Fitting a nanobody to a fungal chromo domain

The binder covered a surface of strands, loops and a short helix, rich in aromatic and acidic side chains, on a chromo domain-containing protein from Agaricomycetes.

Target sequence: MRPPPDLFNGEEEYKVEVIVGHKTTQGGIRYQIKWKGYSSAENTWEPESALIPNAKEILQQYKKAKKLQ

Starting nanobody: DVQLVESGGGLVQPGGSLRLSCAASGDTSNIRKMGWYRQAPGKQRELVATINGFGETYYADSVKGRFTISRDNAKNTVYLQMNSLRPEDTAVYYCNAQVLGEGLTMRKYWGQGTLVTVSS

Structure prediction before any mutation:
């Protein structure tokens, strides 16, 4: 866990650890992201378009394992 | 950037209630989750509650059934209703926003904190 928020807002970035799930929303399929170094309570749901530029291999392996198109 | 402003802290007797507010402003379009953390003196910061854009919530076990997070359906404002307060809830409460950044990164933004003191 990081120290209190009197530190640099917005300058600390968290990298993807793993994709842990998916769901279909009105705006399309979303992937649940576990962020490196943080608890699962801090996971977020991200659209495919957010994953393609920087995590395409992780996404494709997840889709293959779950038999998604 | 995102700016967060908390309000609502104060001194309250055990068993009492307080309602915290946090308003987000600035570049708010990529906020994925907002929530509350707290830190008591000499202790590590802990997650208290979160709410995402789908209305899904999370609560730490220590506050389940006593605290309720909610958000204004028209604004980037979240609230923490704190009921049945106990001395161990005494802490500085920080609003947090998780914002998706470039390169598939998650950025956290923090408020300045609001002190809640539960004491007889």
């Amino acid at each position: 866990m990081r120290p209190p928020p009197d530190l640099f807002n917005g300058e600390e970035e968290y990298k993807v650890e793993v994709i842990v799930g998916h769901k279909t929303t009105q705006g399309g399929i979303r992937y649940q992201i576990k962020w490196k170094g943080y608890s699962s309570a801090e996971n977020t749901w991200e659209p495919e378009s957010a994953l393609i530029p920087n995590a395409k291999e992780i996404l494709q392996q997840y889709k293959k394992a779950k038999k998604l198109q | 950037d995102v700016q967060l402003v908390e309000s609502g802290g104060g001194l309250v007797q055990p068993g009492g209630s307080l309602r915290l507010s946090c308003a987000a402003s600035g570049d708010t379009s990529n906020i994925r989750k907002m929530g509350w953390y707290r830190q008591a003196p000499g202790k590590q910061r802990e997650l208290v509650a979160t709410i995402n854009g789908f209305g899904e919530t999370y609560y730490a076990d220590s506050v389940k059934g006593r605290f309720t997070i909610s958000r204004d359906n028209a604004k980037n404002t979240v609230y923490l209703q704190m009921n049945s307060l106990r001395p161990e809830d005494t802490a500085v409460y920080y609003c947090n926003a998780q914002v998706l950044g470039e390169g598939l990164t998650m950025r956290k933004y923090w408020g300045q904190g609001t002190l809640v003191t539960v004491s007889s």

Every structure and effect described here came from computational prediction, not measurement. Numbering is sequential along each chain, without an antibody scheme. Each variant was compared with the reference, the best design up to that point.

L104→S in the binder's CDR3 was predicted to strengthen binding. Leucine had rested against target V16, W35, A50 and L51, whereas serine hydrogen-bonded to the backbone of target A50, L51 and N54. A small hydroxyl apparently suited this accessible backbone, and the variant became the reference.

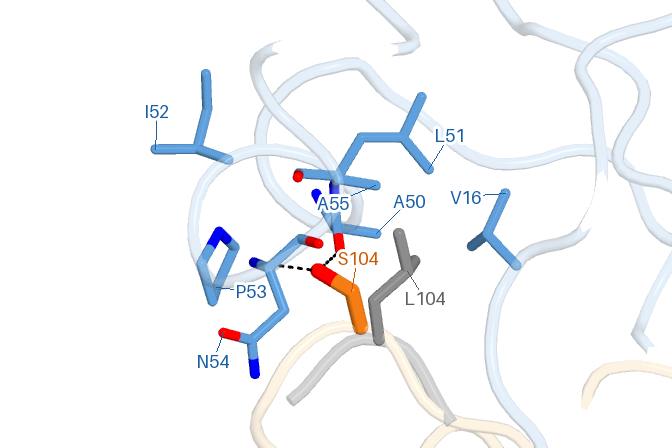
L104→S near target A50, L51 and N54, with the old side chain gray, the new one orange and target residues blue. These views use one predicted model apiece and draw its polar contacts as dashes; the text goes by what most predictions agree on, which may be fewer bonds.

With E102→P in CDR3, affinity was expected to hold about steady. Glutamate had only grazed target E13, and proline found no lasting partner. Neighboring hydrogen bonds to target N54 disappeared at little apparent cost. The replacement was not kept.

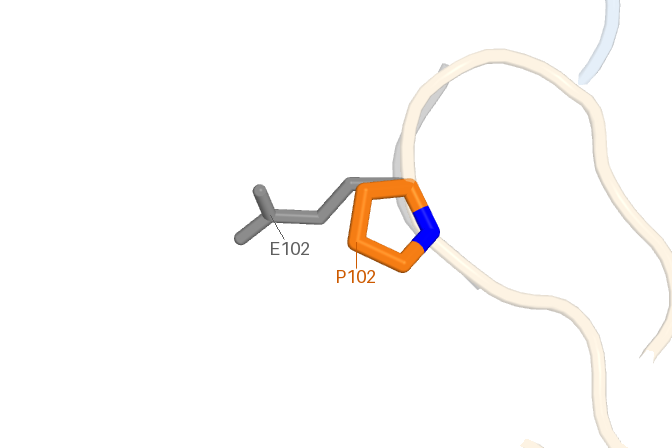
E102→P, with no target residue close enough to draw.

T105→Y probably loosened binding, according to the prediction. Both side chains lay against target E13, but binder K108 and Y109 lost their contacts with target G10, suggesting that the bulky ring displaced the end of CDR3.

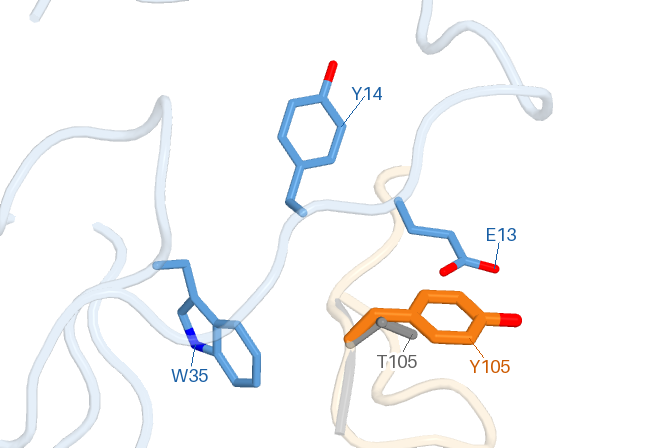
T105→Y beside target E13, Y14 and W35.

In CDR3, R107→N weakened predicted binding. Asparagine still touched target E13 but lacked the charge to keep arginine's salt bridge, a plausible cause. The loop also lost hydrogen bonds to target L51 and N54.

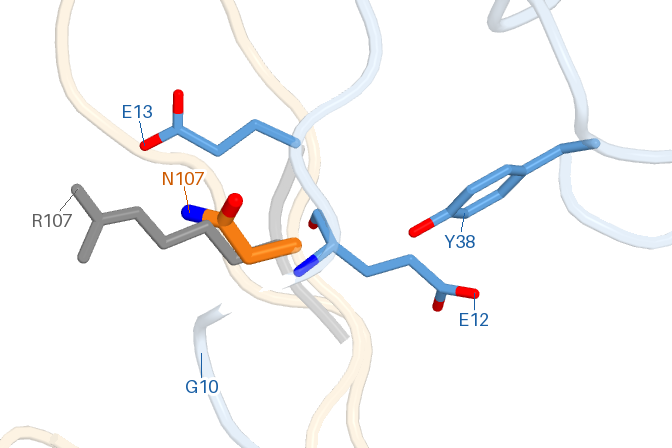
R107→N among target G10, E12, E13 and Y38.

When CDR3 carried G103→Y, computed affinity fell. Tyrosine kept the backbone hydrogen bond to target N54 and added packing against target P53 and N54, so the contacts did not explain the decline. The loop may have needed glycine's flexibility.

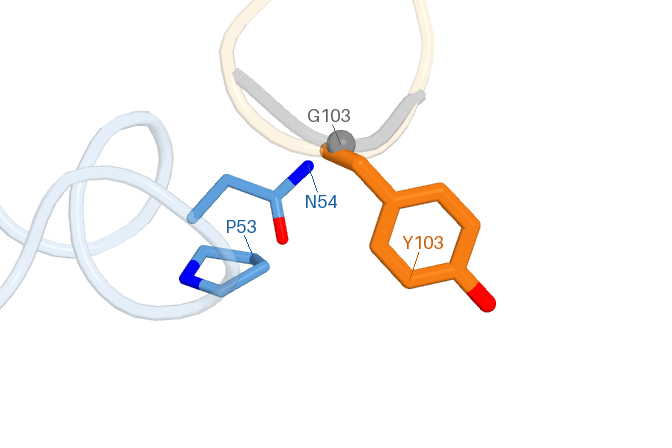
G103→Y next to target P53 and N54.

Q98→M in CDR3 left the modelled binder holding more tightly. Glutamine had touched target E42 and hydrogen-bonded to its backbone. Methionine gave up that bond but lay against both target Y38 and E42, and a flexible nonpolar chain perhaps fitted better beside the aromatic ring. This variant became the reference.

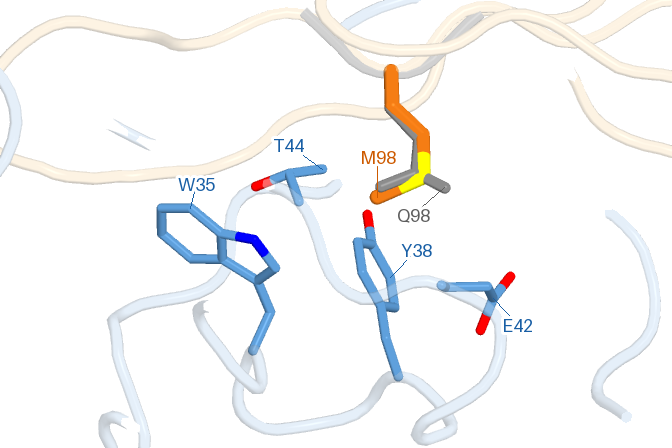
Q98→M with target W35, Y38, E42 and T44.

T105→I was predicted to weaken binding. In the new reference, threonine's hydroxyl hydrogen-bonded to target E13, which isoleucine could only lean against. Binder G103 and S104 also lost hydrogen bonds, so the cost may have been spread along the loop.

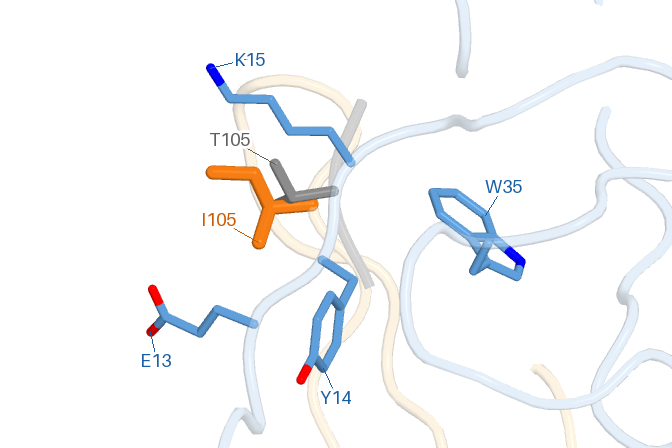
T105→I near target E13, Y14, K15 and W35.

With F54→I in CDR2, predicted affinity fell sharply. Phenylalanine had spread across target T25, R30 and W45, while isoleucine merely brushed target K23. The shorter, branched chain seemed unable to cover this patch as a flat ring did, and new framework contacts with target D6 did not compensate.

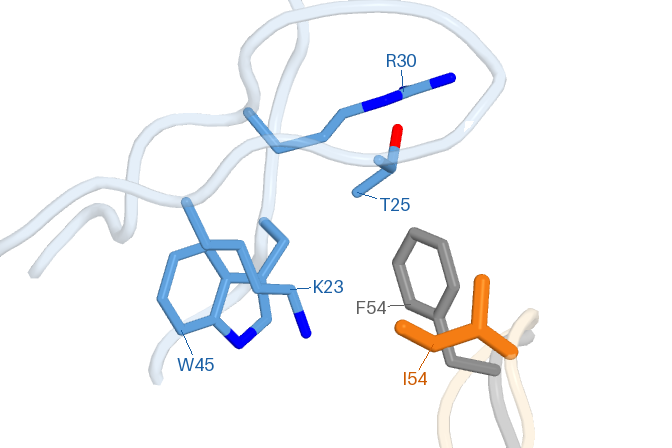
F54→I among target K23, T25, R30 and W45.

S104→Q left the binder with a looser predicted hold. Glutamine touched target A50, L51, I52 and N54 and hydrogen-bonded to the latter two, but lost serine's bonds to the A50 and L51 backbone. Where the polar group sat apparently mattered more than how much surface it reached.

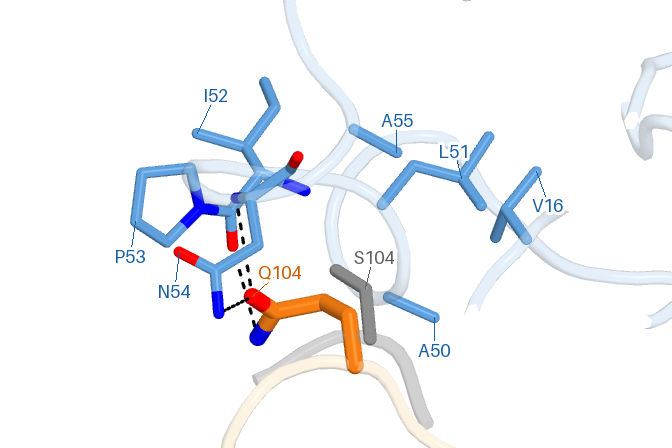
S104→Q beside target A50, L51, I52 and N54.

At the same position, S104→G weakened computed binding. Serine's contacts gave way to a backbone hydrogen bond with target A50, and binder T105 lost its bond to target E13. Small size alone therefore seemed insufficient without the hydroxyl.

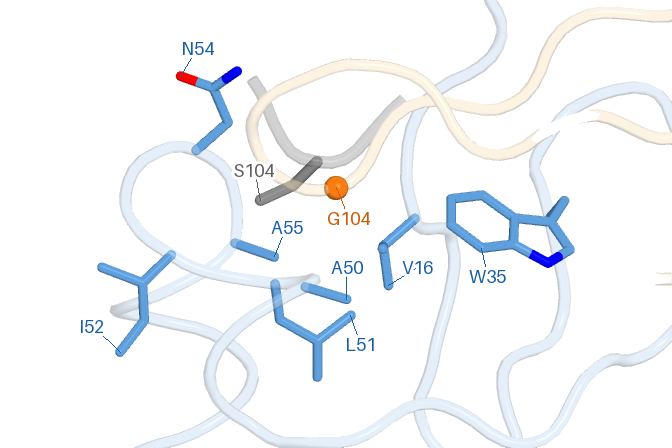
S104→G near target W35, A50, L51 and N54.

When CDR2 carried E56→M, affinity was expected to fall. Glutamate's salt bridge with target K23 vanished, and methionine made only glancing contact with target K23 and W45. Binder F54 also slipped off W45, suggesting that the charge pair helped position CDR2.

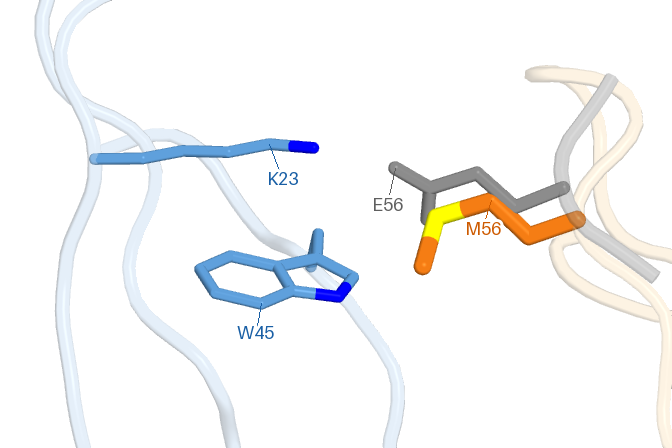
E56→M with target K23 and W45.

E56→L probably left binding far weaker, judging by the prediction. Leucine could not form the salt bridge with target K23, but the complex could not be modelled reliably, so its new contacts and the reason for so large a drop remained unknown.

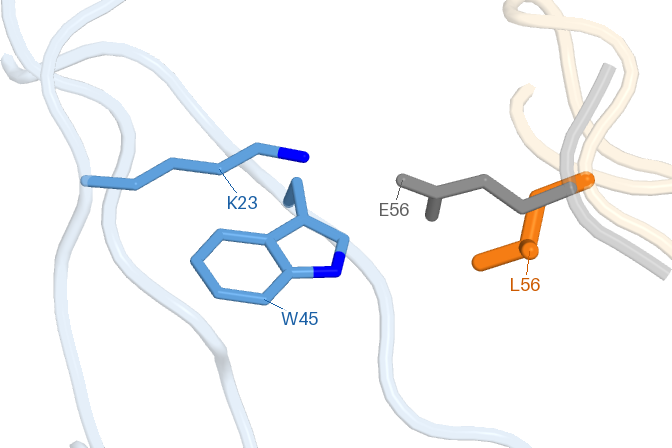
E56→L with target K23 and W45.

In the binder's CDR2, T50→L strengthened predicted binding. Threonine had made no consistent contact, whereas leucine reached target E42. The longer chain plausibly added packing along the glutamate's carbon atoms, since even a charged residue offers some nonpolar surface. The replacement was carried forward.

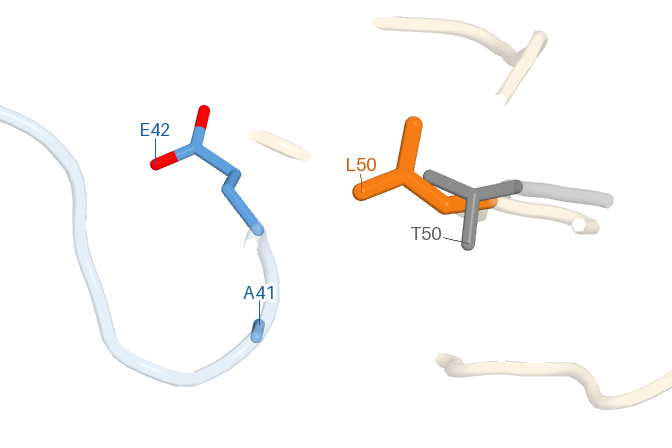
T50→L beside target A41 and E42.

With E102→P made on this reference, computed affinity rose. Neither residue held a stable contact, and the loop lost hydrogen bonds to target L51 and N54, so the contacts did not explain the gain. Proline may have stiffened CDR3 in a way that helped only with binder M98 and L50 present. The variant became the reference.

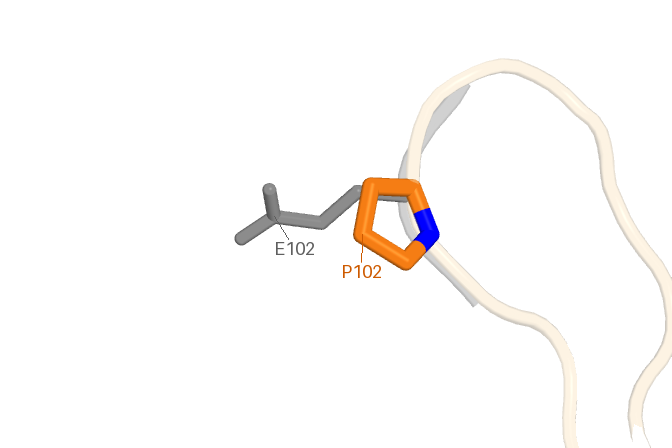
E102→P, with no target residue within drawing distance.

T105→I, now in the proline-containing loop, left modelled binding much looser. Both residues lay against target E13, while binder M106 lost a backbone hydrogen bond to target Y38. These modest shifts hardly accounted for the size of the drop, though a stiffer loop might have accommodated isoleucine less easily.

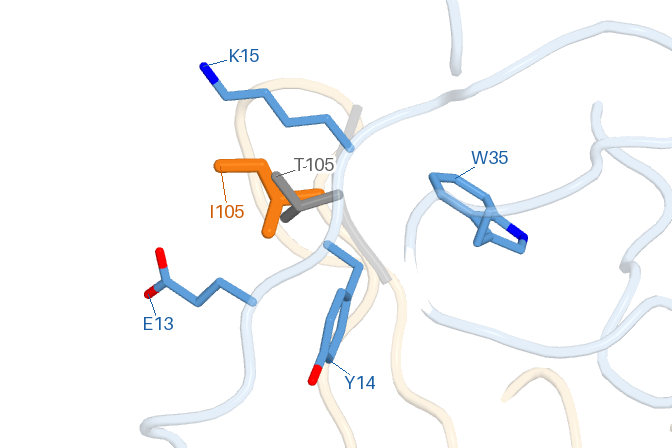
T105→I beside target E13, Y14, K15 and W35.

N52→D in the binder's CDR2 left predicted binding about as it was. Both side chains only skimmed target W45, and the added charge found no partner. The reference stayed unchanged.

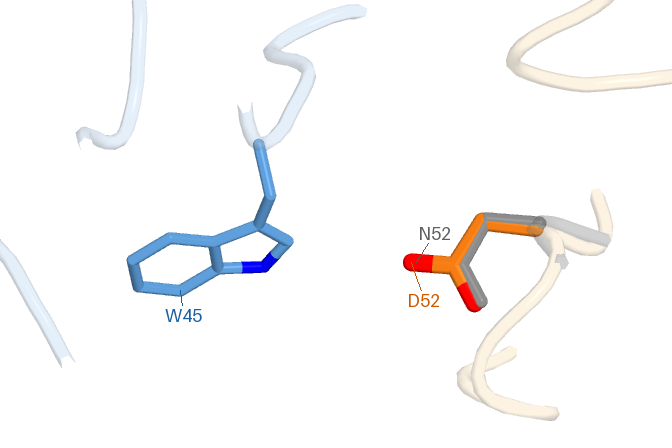
N52→D next to target W45.

When the binder carried the reversal S104→L, expected affinity fell. Leucine regained its packing against target V16, W35, A50 and L51 but gave up serine's hydrogen bond to the A50 backbone. A well-placed hydroxyl again appeared to outweigh hydrophobic bulk.

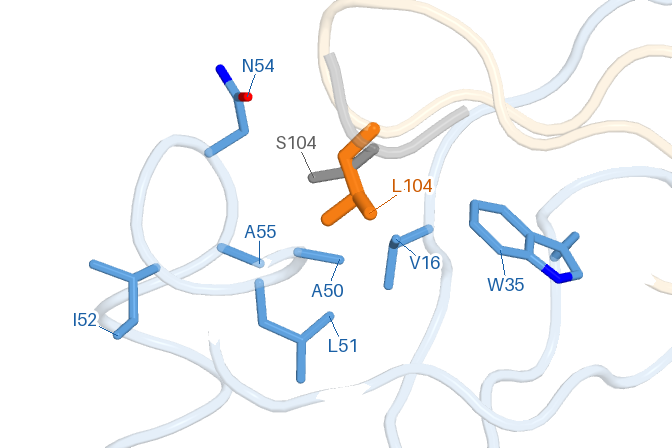
S104→L among target V16, W35, A50 and L51.

K108→N in CDR3 probably loosened the modelled grip. Asparagine stayed against target Y38 and hydrogen-bonded to it and to the target G10 backbone. However, lysine's salt bridge with target E42 was lost, as was binder M106's bond to Y38, and the new neutral contacts seemed a poor exchange.

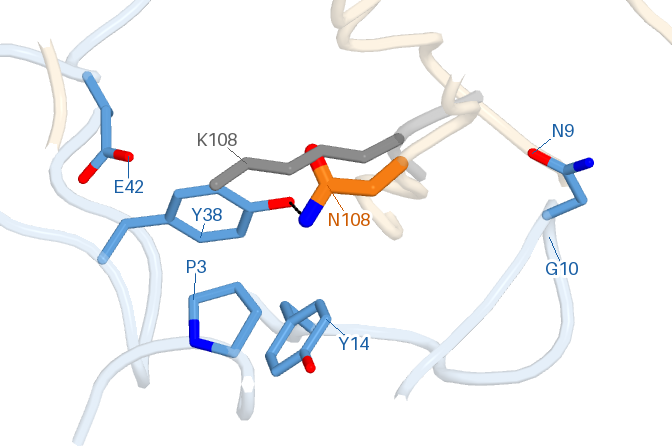
K108→N near target G10, Y38 and E42.

T105→F was predicted to weaken binding. Phenylalanine kept the contact with target E13 and reached target K15, but binder F54 parted from target W45 and binder M106 lost its bond to target Y38. The extra bulk may have disturbed the fit elsewhere.

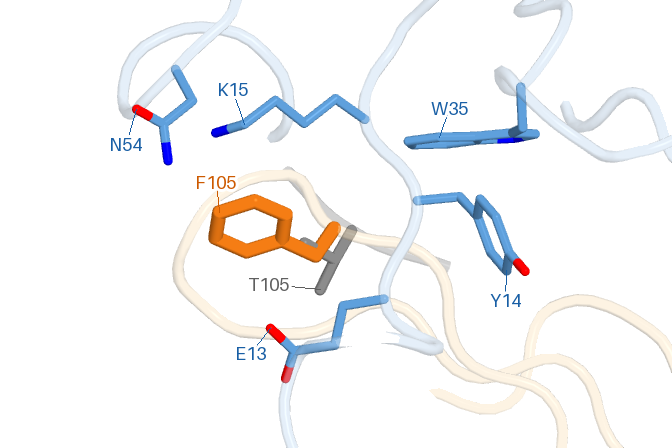
T105→F with target E13, Y14, K15 and W35.

The best design overall carried T50→L + Q98→M + E102→P + L104→S. It was predicted to bind far better than the starting nanobody, with a confidently modelled interface.

Final sequence: DVQLVESGGGLVQPGGSLRLSCAASGDTSNIRKMGWYRQAPGKQRELVALINGFGETYYADSVKGRFTISRDNAKNTVYLQMNSLRPEDTAVYYCNAMVLGPGSTMRKYWGQGTLVTVSS

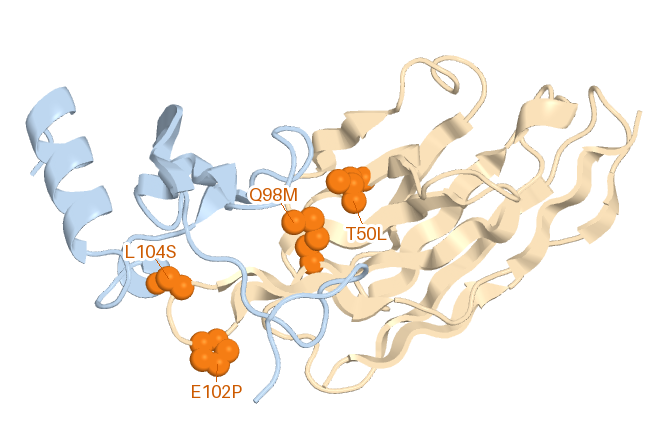
The whole final complex, with the target pale blue, the binder pale orange and the side chains that differ from the start as orange spheres.

The predictions favored a binder that surrounded target E42, with nonpolar leucine at 50 and methionine at 98 alongside a positive lysine at 108. They also favored an aromatic ring at binder 54 against target T25 and W45, glutamate at 56 opposite target K23, serine at 104 against the target A50 backbone, and compact threonine at 105. Arginine was preferred to asparagine at 107, although its salt bridge was absent from the final model, and proline at 102 helped only in the later background. Binder R32, K33, Y37, L100 and M106 also carried the interface but were never varied.

The predictions disfavored neutral replacements for the charges at binder 56, 107 and 108, isoleucine in place of the ring at 54, larger side chains at 103 or 105, and either enlarging or removing the serine side chain at 104.